# Mutations at an antibody interface with a KTSC domain-containing protein

The target is a KTSC domain-containing protein from an unclassified Mucilaginibacter, and the sequence shown may be only one domain of it.

Target sequence: MPSTVIAHIGYDAETKKLTIVYVSGHTYVYHSVPETVYKDLKASRVKGRYLRFFVKDKYLFEKIASPVPIDTSPAT

Starting antibody Fv, the first reference (heavy chain VH, light chain VL): VH: QVQLVQSGAEVKKPGSSVKVSCEASGVTFGNSELSWVRQAPGQGLEWMGGIYTIDGTANYAQKFQGRVTITADGLTSTVYMELSRLRSEDTAVYFCARGLGGHSGRGLVPYIWGQGTMVTVSA VL: DIQMTQSPSSLSASVGDRVTITCRASQSIKKALNWYQQKPGKAPSLLIFSASNLQSGVPSRFSGSGSGTDFTLTISSLQPEDFATYYCQQNYNEYFTFGQGTKVEIK

Folding the sequences together gives this model.
Amino acid sequence: MPSTVIAHIGYDAETKKLTIVYVSGHTYVYHSVPETVYKDLKASRVKGRYLRFFVKDKYLFEKIASPVPIDTSPAT
Amino acid sequence: QVQLVQSGAEVKKPGSSVKVSCEASGVTFGNSELSWVRQAPGQGLEWMGGIYTIDGTANYAQKFQGRVTITADGLTSTVYMELSRLRSEDTAVYFCARGLGGHSGRGLVPYIWGQGTMVTVSA
Amino acid sequence: DIQMTQSPSSLSASVGDRVTITCRASQSIKKALNWYQQKPGKAPSLLIFSASNLQSGVPSRFSGSGSGTDFTLTISSLQPEDFATYYCQQNYNEYFTFGQGTKVEIK
Repeated sequence: MPSTVIAHIGYDAETKKLTIVYVSGHTYVYHSVPETVYKDLKASRVKGRYLRFFVKDKYLFEKIASPVPIDTSPAT
Repeated sequence: QVQLVQSGAEVKKPGSSVKVSCEASGVTFGNSELSWVRQAPGQGLEWMGGIYTIDGTANYAQKFQGRVTITADGLTSTVYMELSRLRSEDTAVYFCARGLGGHSGRGLVPYIWGQGTMVTVSA
Repeated sequence: DIQMTQSPSSLSASVGDRVTITCRASQSIKKALNWYQQKPGKAPSLLIFSASNLQSGVPSRFSGSGSGTDFTLTISSLQPEDFATYYCQQNYNEYFTFGQGTKVEIK
């Protein structure tokens, strides 16, 4: 399975939620992520590896359906 | 920010059914797993089943297979658990809980719980 | 079903004590093991997920360890608010099971 390429990294310091959007369209929202972890991930030159080692198995996450819902999403 | 609010206490007769609701608020409902866990007075926690709200897929503990039905209504952000053919042994507090993904395991990790609903079954 | 066996069923301890609770799975669940605290009349509260990860807001005196079949919850210095019942729970598959619980009481 090819490595997932990150398309976007978002962070909300007030809620401590880290959002990872992959070019595949998959979106993961990690909960309770310290801002220092976000800054280290953002600064990393190998973001996919950093995510795997320091985020993925450390924080609970929510997997969100494709970020491009066309009109009616069954999730609502 | 997510809150789970359950329906109120119920008193039921043996042989009847009960339907307990769990309303999620403060978040989009449709990408969740909700579990139902009960606790008889003075006893431990017992998982009954769960549902993935995105597609309505439900899994049930073998002990409750055939008696429990878990459904979701995305319009009201509410999950329901219906337990049929009630017996006095079904007297318990019934909790709903929302899961998030962990690294290990195929199941989600329950991390936020509703307040519980007391169901009393007596003749 | 994957059976989860906790030990001990209850224990008495004093404030400041180190408390250890164990949980054994009937088959390997890798690290898919979570710990909960429950106080009387309240819903359970997540302490530790995936064997060793501390949930946000949980004091650092709580720790978890283990992999495979044998897991441990440790409270390094017991505090008055830690007198509660503790449960382990596996999420290795979609059919969750809980241990029977360990009641921690004041000595």

The structures and outcomes here are all computed: a structure prediction model's interface score, not a laboratory assay, decided how each mutant compared. The prefixes H: and L: mark the binder's heavy and light chains, residues without a prefix belong to the target, and numbering runs sequentially along each chain.

## H:leucine 100 to arginine, H:glycine 101 to glutamate, H:glycine 102 to methionine

The mutant with H:leucine 100 to arginine, H:glycine 101 to glutamate and H:glycine 102 to methionine was predicted to have much lower affinity than the reference, which stayed unchanged. All three residues sit in CDR-H3. In the reference, H:Leu100 packed against target His31, Leu60, Phe61 and Glu62, H:Gly101 shared a backbone-to-backbone hydrogen bond with Phe61, and H:Gly102 only grazed Leu60 and Phe61. The model could not place the new side chains with confidence. One likely factor is that arginine put a charge where a greasy leucine had packed, but the three mutations cannot be separated.

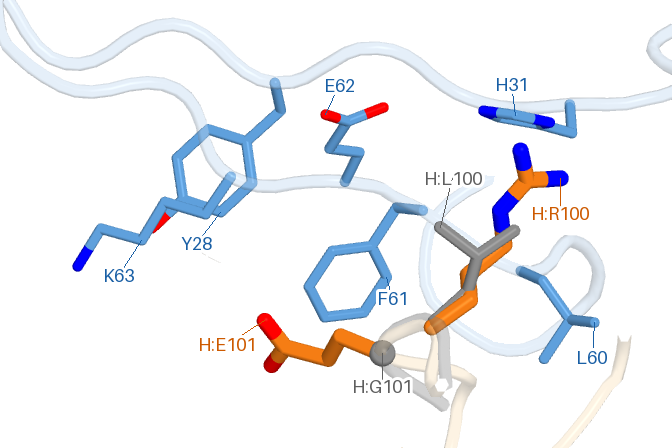
H:leucine 100 to arginine and H:glycine 101 to glutamate, laid onto the earlier design's pose, with target Tyr28, His31, Leu60, Phe61, Glu62 and Lys63; old side chains are gray, new ones orange and target residues blue. In every panel, a dashed line is a polar contact in that particular model; the text counts only contacts that most of the models share.

## L:phenylalanine 49 to valine

With L:phenylalanine 49 to valine, binding was predicted to come out weaker than for the reference, so phenylalanine was kept. This is a light-chain framework residue, and in the reference its ring lay against target Lys58, Tyr59 and Leu60. No reliable contacts could be read for the valine. Because this mutation was made alone, the predicted loss belongs to it. The probable reason is size: valine is smaller, has no aromatic ring, and offers less surface to those three residues.

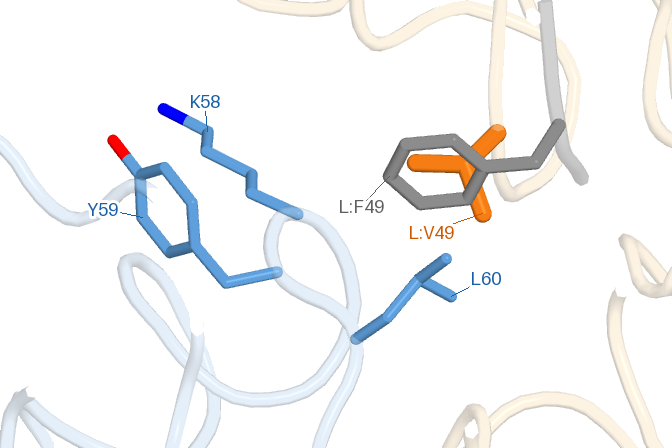
L:phenylalanine 49 to valine, with target Lys58, Tyr59 and Leu60.

## H:leucine 100 to tryptophan, H:glycine 101 to isoleucine, L:phenylalanine 49 to leucine

For this binder, the combination of H:leucine 100 to tryptophan, H:glycine 101 to isoleucine and L:phenylalanine 49 to leucine was predicted to hinder binding severely, and the reference stood. The mutations touched the leucine packed on His31, Leu60, Phe61 and Glu62, the glycine paired through its backbone with Phe61, and the phenylalanine resting on Lys58, Tyr59 and Leu60. The new contacts were too uncertain to interpret. All three replacements are greasy, so lost greasiness is a poor explanation. Bulk may matter more, since tryptophan is much larger than leucine, though the trial does not say which mutation did the damage.

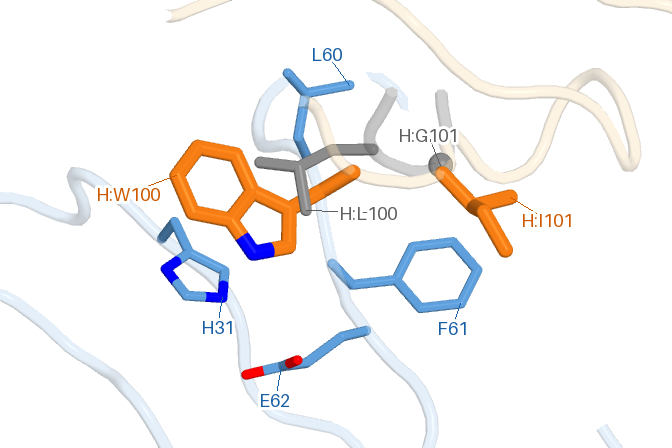
H:leucine 100 to tryptophan and H:glycine 101 to isoleucine, with target His31, Leu60, Phe61 and Glu62.

## H:leucine 100 to serine, H:tyrosine 111 to aspartate, L:phenylalanine 49 to lysine

The mutant carrying H:leucine 100 to serine, H:tyrosine 111 to aspartate and L:phenylalanine 49 to lysine was expected to lose a great deal of affinity for the target, and none of its mutations was carried forward. H:Tyr111, near the end of CDR-H3, packed on target Leu60 in the reference, a residue also covered by H:Leu100 and L:Phe49. The model settled on no dependable arrangement for the replacements. All three exchanged a greasy or aromatic side chain for a polar or charged one, which probably suited Leu60 poorly. Their separate shares remain unknown.

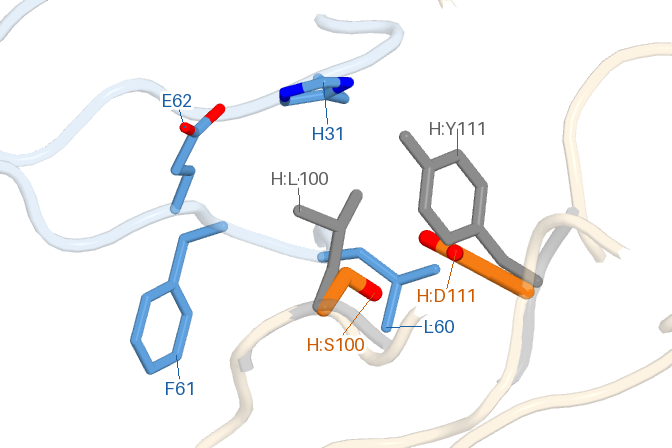
H:leucine 100 to serine and H:tyrosine 111 to aspartate, laid onto the earlier design's pose, with target His31, Leu60, Phe61 and Glu62.

## H:glycine 30 to serine

In the model, the mutant with H:glycine 30 to serine engaged the target about as strongly as the reference did, and glycine was retained. This CDR-H1 position made no steady contact with the target before or after the change. A small polar side chain that meets nothing would be expected to matter little, which fits the result.

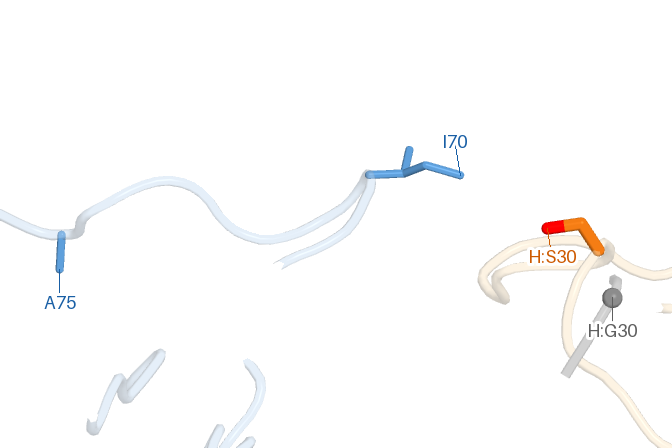
H:glycine 30 to serine, with target Ile70 and Ala75.

## H:glycine 101 to alanine, H:glycine 102 to arginine, H:histidine 103 to arginine

With H:glycine 101 to alanine, H:glycine 102 to arginine and H:histidine 103 to arginine together, predicted affinity fell far below that of the reference, which was left as it was. H:His103, also in CDR-H3, had packed on target Lys56 and Asp57, beside the two glycines near Phe61 and Leu60. Nothing firm could be said about where the new side chains went. Two added arginines brought positive charge close to Lys56, a plausible source of repulsion, although nearby Asp57 could offset some of it. The contacts do not settle the matter, and the mutations were not tested apart.

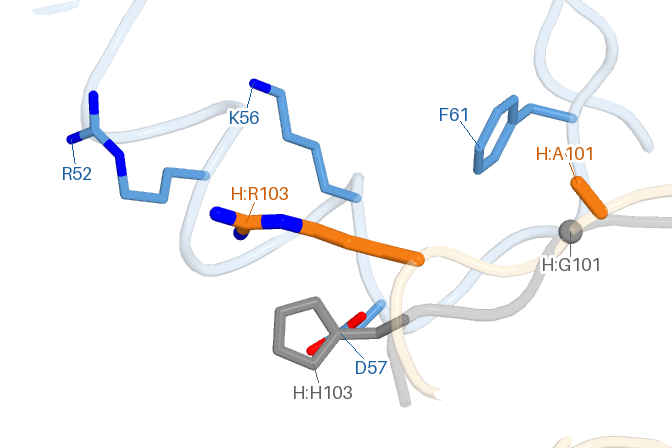
H:histidine 103 to arginine and H:glycine 101 to alanine, with target Arg52, Lys56, Asp57 and Phe61.

## H:asparagine 31 to serine

With H:asparagine 31 to serine, binding was predicted to come out about equal to the reference, and asparagine stayed in place. In CDR-H1, the side chain of H:Asn31 hydrogen-bonded to the backbone of target Lys63 and packed on Ile64. Serine kept only light contact with Glu62, Lys63 and Ile64. The modelled hydrogen bond was therefore lost at no clear predicted cost, which suggests that this edge of the interface contributed little.

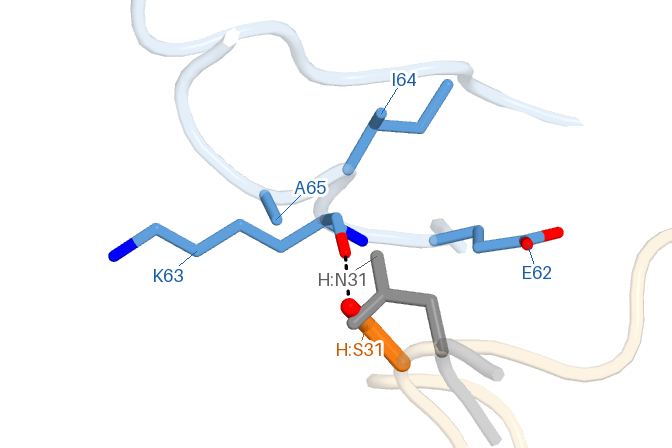
H:asparagine 31 to serine, with target Glu62, Lys63, Ile64 and Ala65.

## H:leucine 100 to glutamine, H:glycine 101 to tyrosine, H:glycine 102 to leucine

For this binder, H:leucine 100 to glutamine, H:glycine 101 to tyrosine and H:glycine 102 to leucine were together predicted to hinder binding strongly, so the reference did not change. They replaced the leucine lying on His31, Leu60, Phe61 and Glu62 and both neighboring glycines. The modelled positions of the new residues could not be trusted. Glutamine is polar where leucine was greasy, and that may have weakened the packing, but the two bulky additions beside it could be equally responsible.

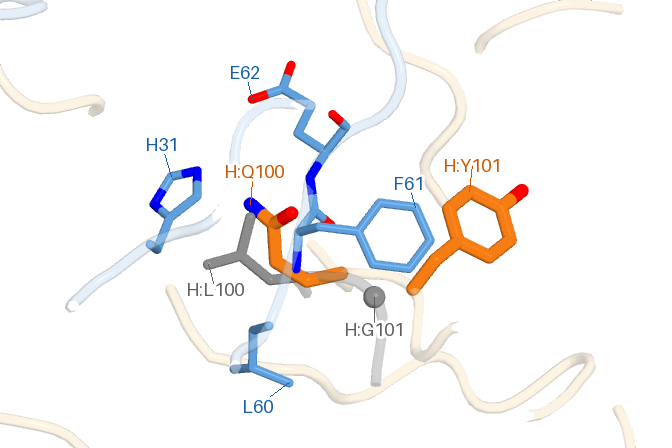
H:leucine 100 to glutamine and H:glycine 101 to tyrosine, with target His31, Leu60, Phe61 and Glu62.

## H:glycine 102 to proline

The mutant with H:glycine 102 to proline was expected to lose affinity for the target, and glycine was kept. H:Gly102 had only a slight touch on Leu60 and Phe61, so lost contact is an unlikely explanation. Proline is far more rigid than glycine, and it may have prevented the CDR-H3 loop from holding its shape. That remains an inference, because the proline's own position was not modelled with confidence.

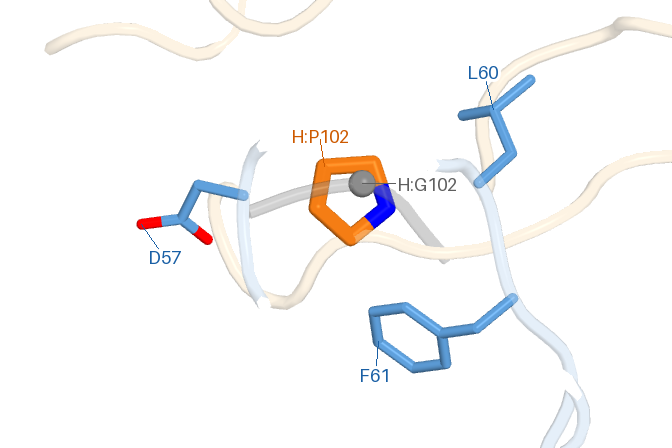
H:glycine 102 to proline, with target Asp57, Leu60 and Phe61.

## H:isoleucine 54 to tryptophan, H:leucine 100 to tryptophan, H:histidine 103 to asparagine

The mutant with H:isoleucine 54 to tryptophan, H:leucine 100 to tryptophan and H:histidine 103 to asparagine engaged the target much less strongly than the reference in the model, and it was set aside. H:Ile54, in CDR-H2, had merely brushed target Ala65, while H:Leu100 and H:His103 held more substantial places, the latter on Lys56 and Asp57. The new contacts could not be assigned. Two large tryptophans may have been difficult to accommodate, but the contributions cannot be divided.

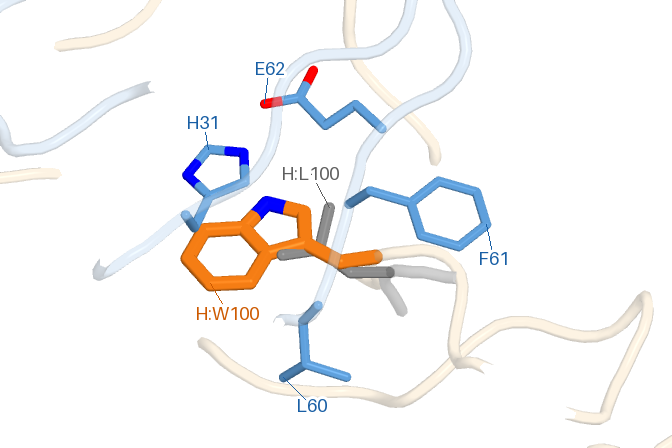
H:leucine 100 to tryptophan, with target His31, Leu60, Phe61 and Glu62.

## H:phenylalanine 29 to leucine

In the mutant with H:phenylalanine 29 to leucine, predicted affinity matched that of the reference, and phenylalanine remained. This CDR-H1 residue had no lasting contact with the target, and neither did its replacement. Exchanging one greasy side chain for another away from the interface would be expected to change little.

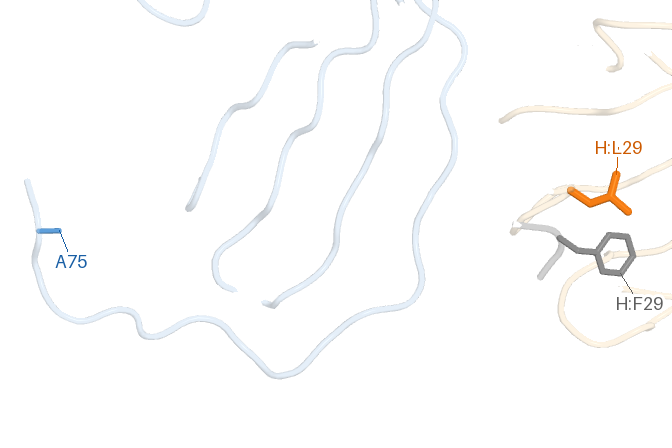
H:phenylalanine 29 to leucine, with target Ala75.

## H:glycine 101 to lysine

With H:glycine 101 to lysine, binding was predicted to come out stronger than for the reference, and this mutant became the new reference. The backbone hydrogen bond with Phe61 survived, and the lysine side chain added packing on that same residue. Nearby, H:His103 gained a hydrogen bond with target Tyr30 and packed on Tyr30 and Phe61, while giving up Asp57. H:Tyr111 lost its packing on Leu60. The mutation was made alone, so the predicted gain is its own, probably because a long side chain covered more of Phe61 than glycine could.

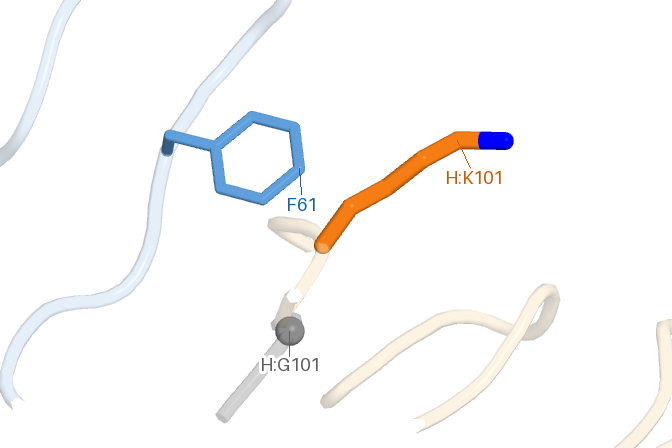
H:glycine 101 to lysine, with target Phe61.

## H:leucine 100 to histidine, H:glycine 102 to leucine, H:tyrosine 111 to leucine

For this binder, now carrying H:Lys101, the set of H:leucine 100 to histidine, H:glycine 102 to leucine and H:tyrosine 111 to leucine was predicted to hinder binding greatly, and the H:Lys101 reference was retained. H:Leu100 still packed on His31, Leu60, Phe61 and Glu62, whereas H:Tyr111 now had just a faint contact with His31. The altered loop had no reliable modelled pose. Histidine is more polar than leucine and may have packed less well, but the other two mutations prevent a firm assignment.

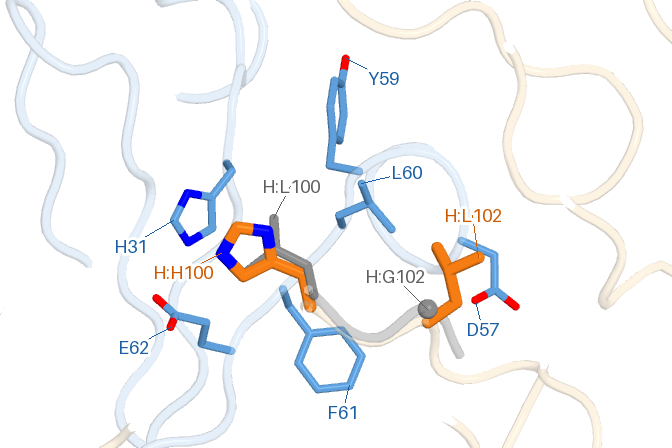
H:leucine 100 to histidine and H:glycine 102 to leucine, with target His31, Asp57, Tyr59, Leu60, Phe61 and Glu62.

## L:phenylalanine 49 to proline

The mutant with L:phenylalanine 49 to proline was expected to lose affinity for the target, so the reference again kept its phenylalanine. Proline still packed on Leu60 but no longer on Lys58 or Tyr59, and the whole pose shifted. H:Tyr111 gained packing on His31, L:Gln55 gained a hydrogen bond with Ser32, and the L:Asn53 side chain moved its hydrogen bond from the backbone of Asp57 to that of Lys58. These gains evidently did not compensate in the prediction. The smaller, non-aromatic side chain probably covered too little of the target.

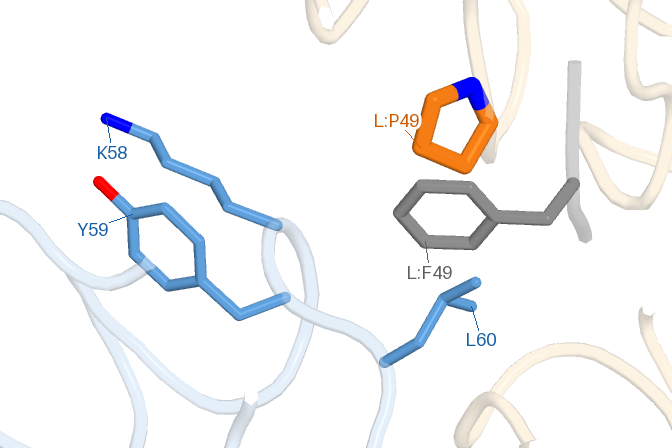
L:phenylalanine 49 to proline, with target Lys58, Tyr59 and Leu60.

## H:asparagine 31 to serine, H:threonine 57 to lysine, H:glycine 102 to alanine

The mutant combining H:asparagine 31 to serine, H:threonine 57 to lysine and H:glycine 102 to alanine engaged the target more strongly than the reference in the model, and all three mutations were carried forward alongside H:Lys101. H:Ser31 made only a light contact with Glu62, replacing asparagine's hydrogen bond to the Lys63 backbone and its packing on Ile64. Position 57, in CDR-H2, had no steady target contact with either residue, and H:Ala102 touched Leu60 and Phe61 as lightly as glycine had. The contacts do not explain the gain. The serine had been neutral alone in the earlier background, but neither of the other mutations was isolated.

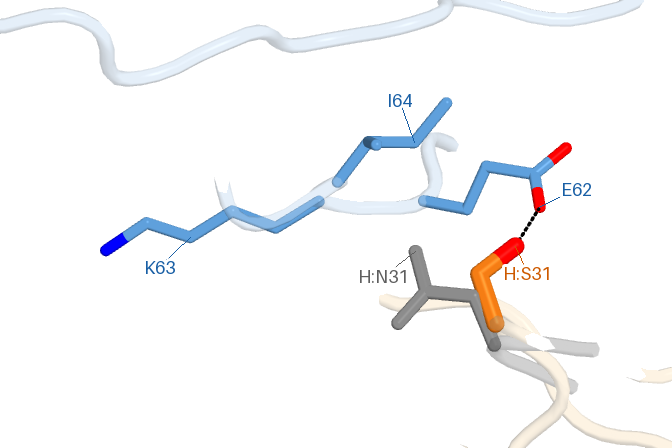
H:asparagine 31 to serine, with target Glu62, Lys63 and Ile64.

## The final design

The overall best was this last mutant, with H:Ser31, H:Lys57, H:Lys101 and H:Ala102. It was predicted to bind far better than the starting antibody, with moderate confidence in its modelled interface.

Final antibody Fv (VH, VL): VH: QVQLVQSGAEVKKPGSSVKVSCEASGVTFGSSELSWVRQAPGQGLEWMGGIYTIDGKANYAQKFQGRVTITADGLTSTVYMELSRLRSEDTAVYFCARGLKAHSGRGLVPYIWGQGTMVTVSA VL: DIQMTQSPSSLSASVGDRVTITCRASQSIKKALNWYQQKPGKAPSLLIFSASNLQSGVPSRFSGSGSGTDFTLTISSLQPEDFATYYCQQNYNEYFTFGQGTKVEIK

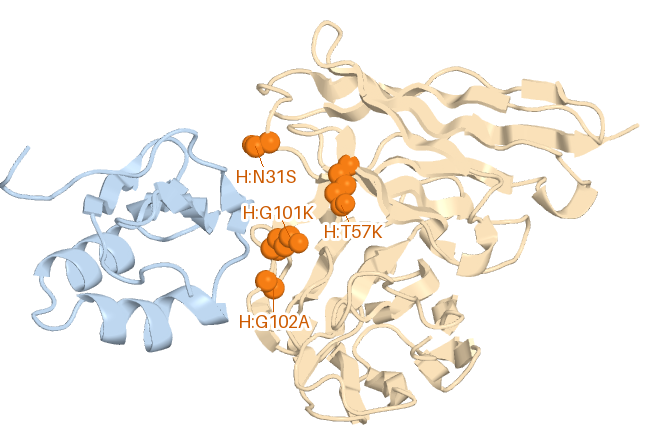
The whole final complex, with the target in pale blue, the binder in pale orange and the side chains that differ from the start as orange spheres.

## What this target wants from a binder

The predictions favor a CDR-H3 centered on the target's Leu60 to Glu62 stretch. Leucine at H:100 is the safest choice there: every mutant that replaced it, whether with a polar, charged or larger aromatic residue, fared far worse, though always with other mutations present. At H:101, lysine is the one clearly supported improvement, adding side-chain contact with Phe61 while keeping the backbone hydrogen bond. H:102 seems to want a small residue. Proline alone was unfavorable, alanine was accepted within a successful set, and larger residues appeared only in failing combinations.

Histidine is worth keeping at H:103, where the final model shows it hydrogen-bonded to Tyr30 and packed on Tyr30, Lys56 and Phe61. Its replacements were never tested alone. On the light chain, the predictions favor a broad aromatic side chain at L:49 against Lys58, Tyr59 and Leu60, since valine and proline each weakened predicted binding alone.

H:Arg98, in a salt bridge with Glu62, and L:Asn53, whose side chain hydrogen-bonds to the Asp57 backbone, look sensible to preserve, but neither was mutated. CDR-H1 positions 29, 30 and 31 appear more tolerant. The main things to avoid are trading away the packing of H:Leu100 or L:Phe49 and making the loop rigid at H:102.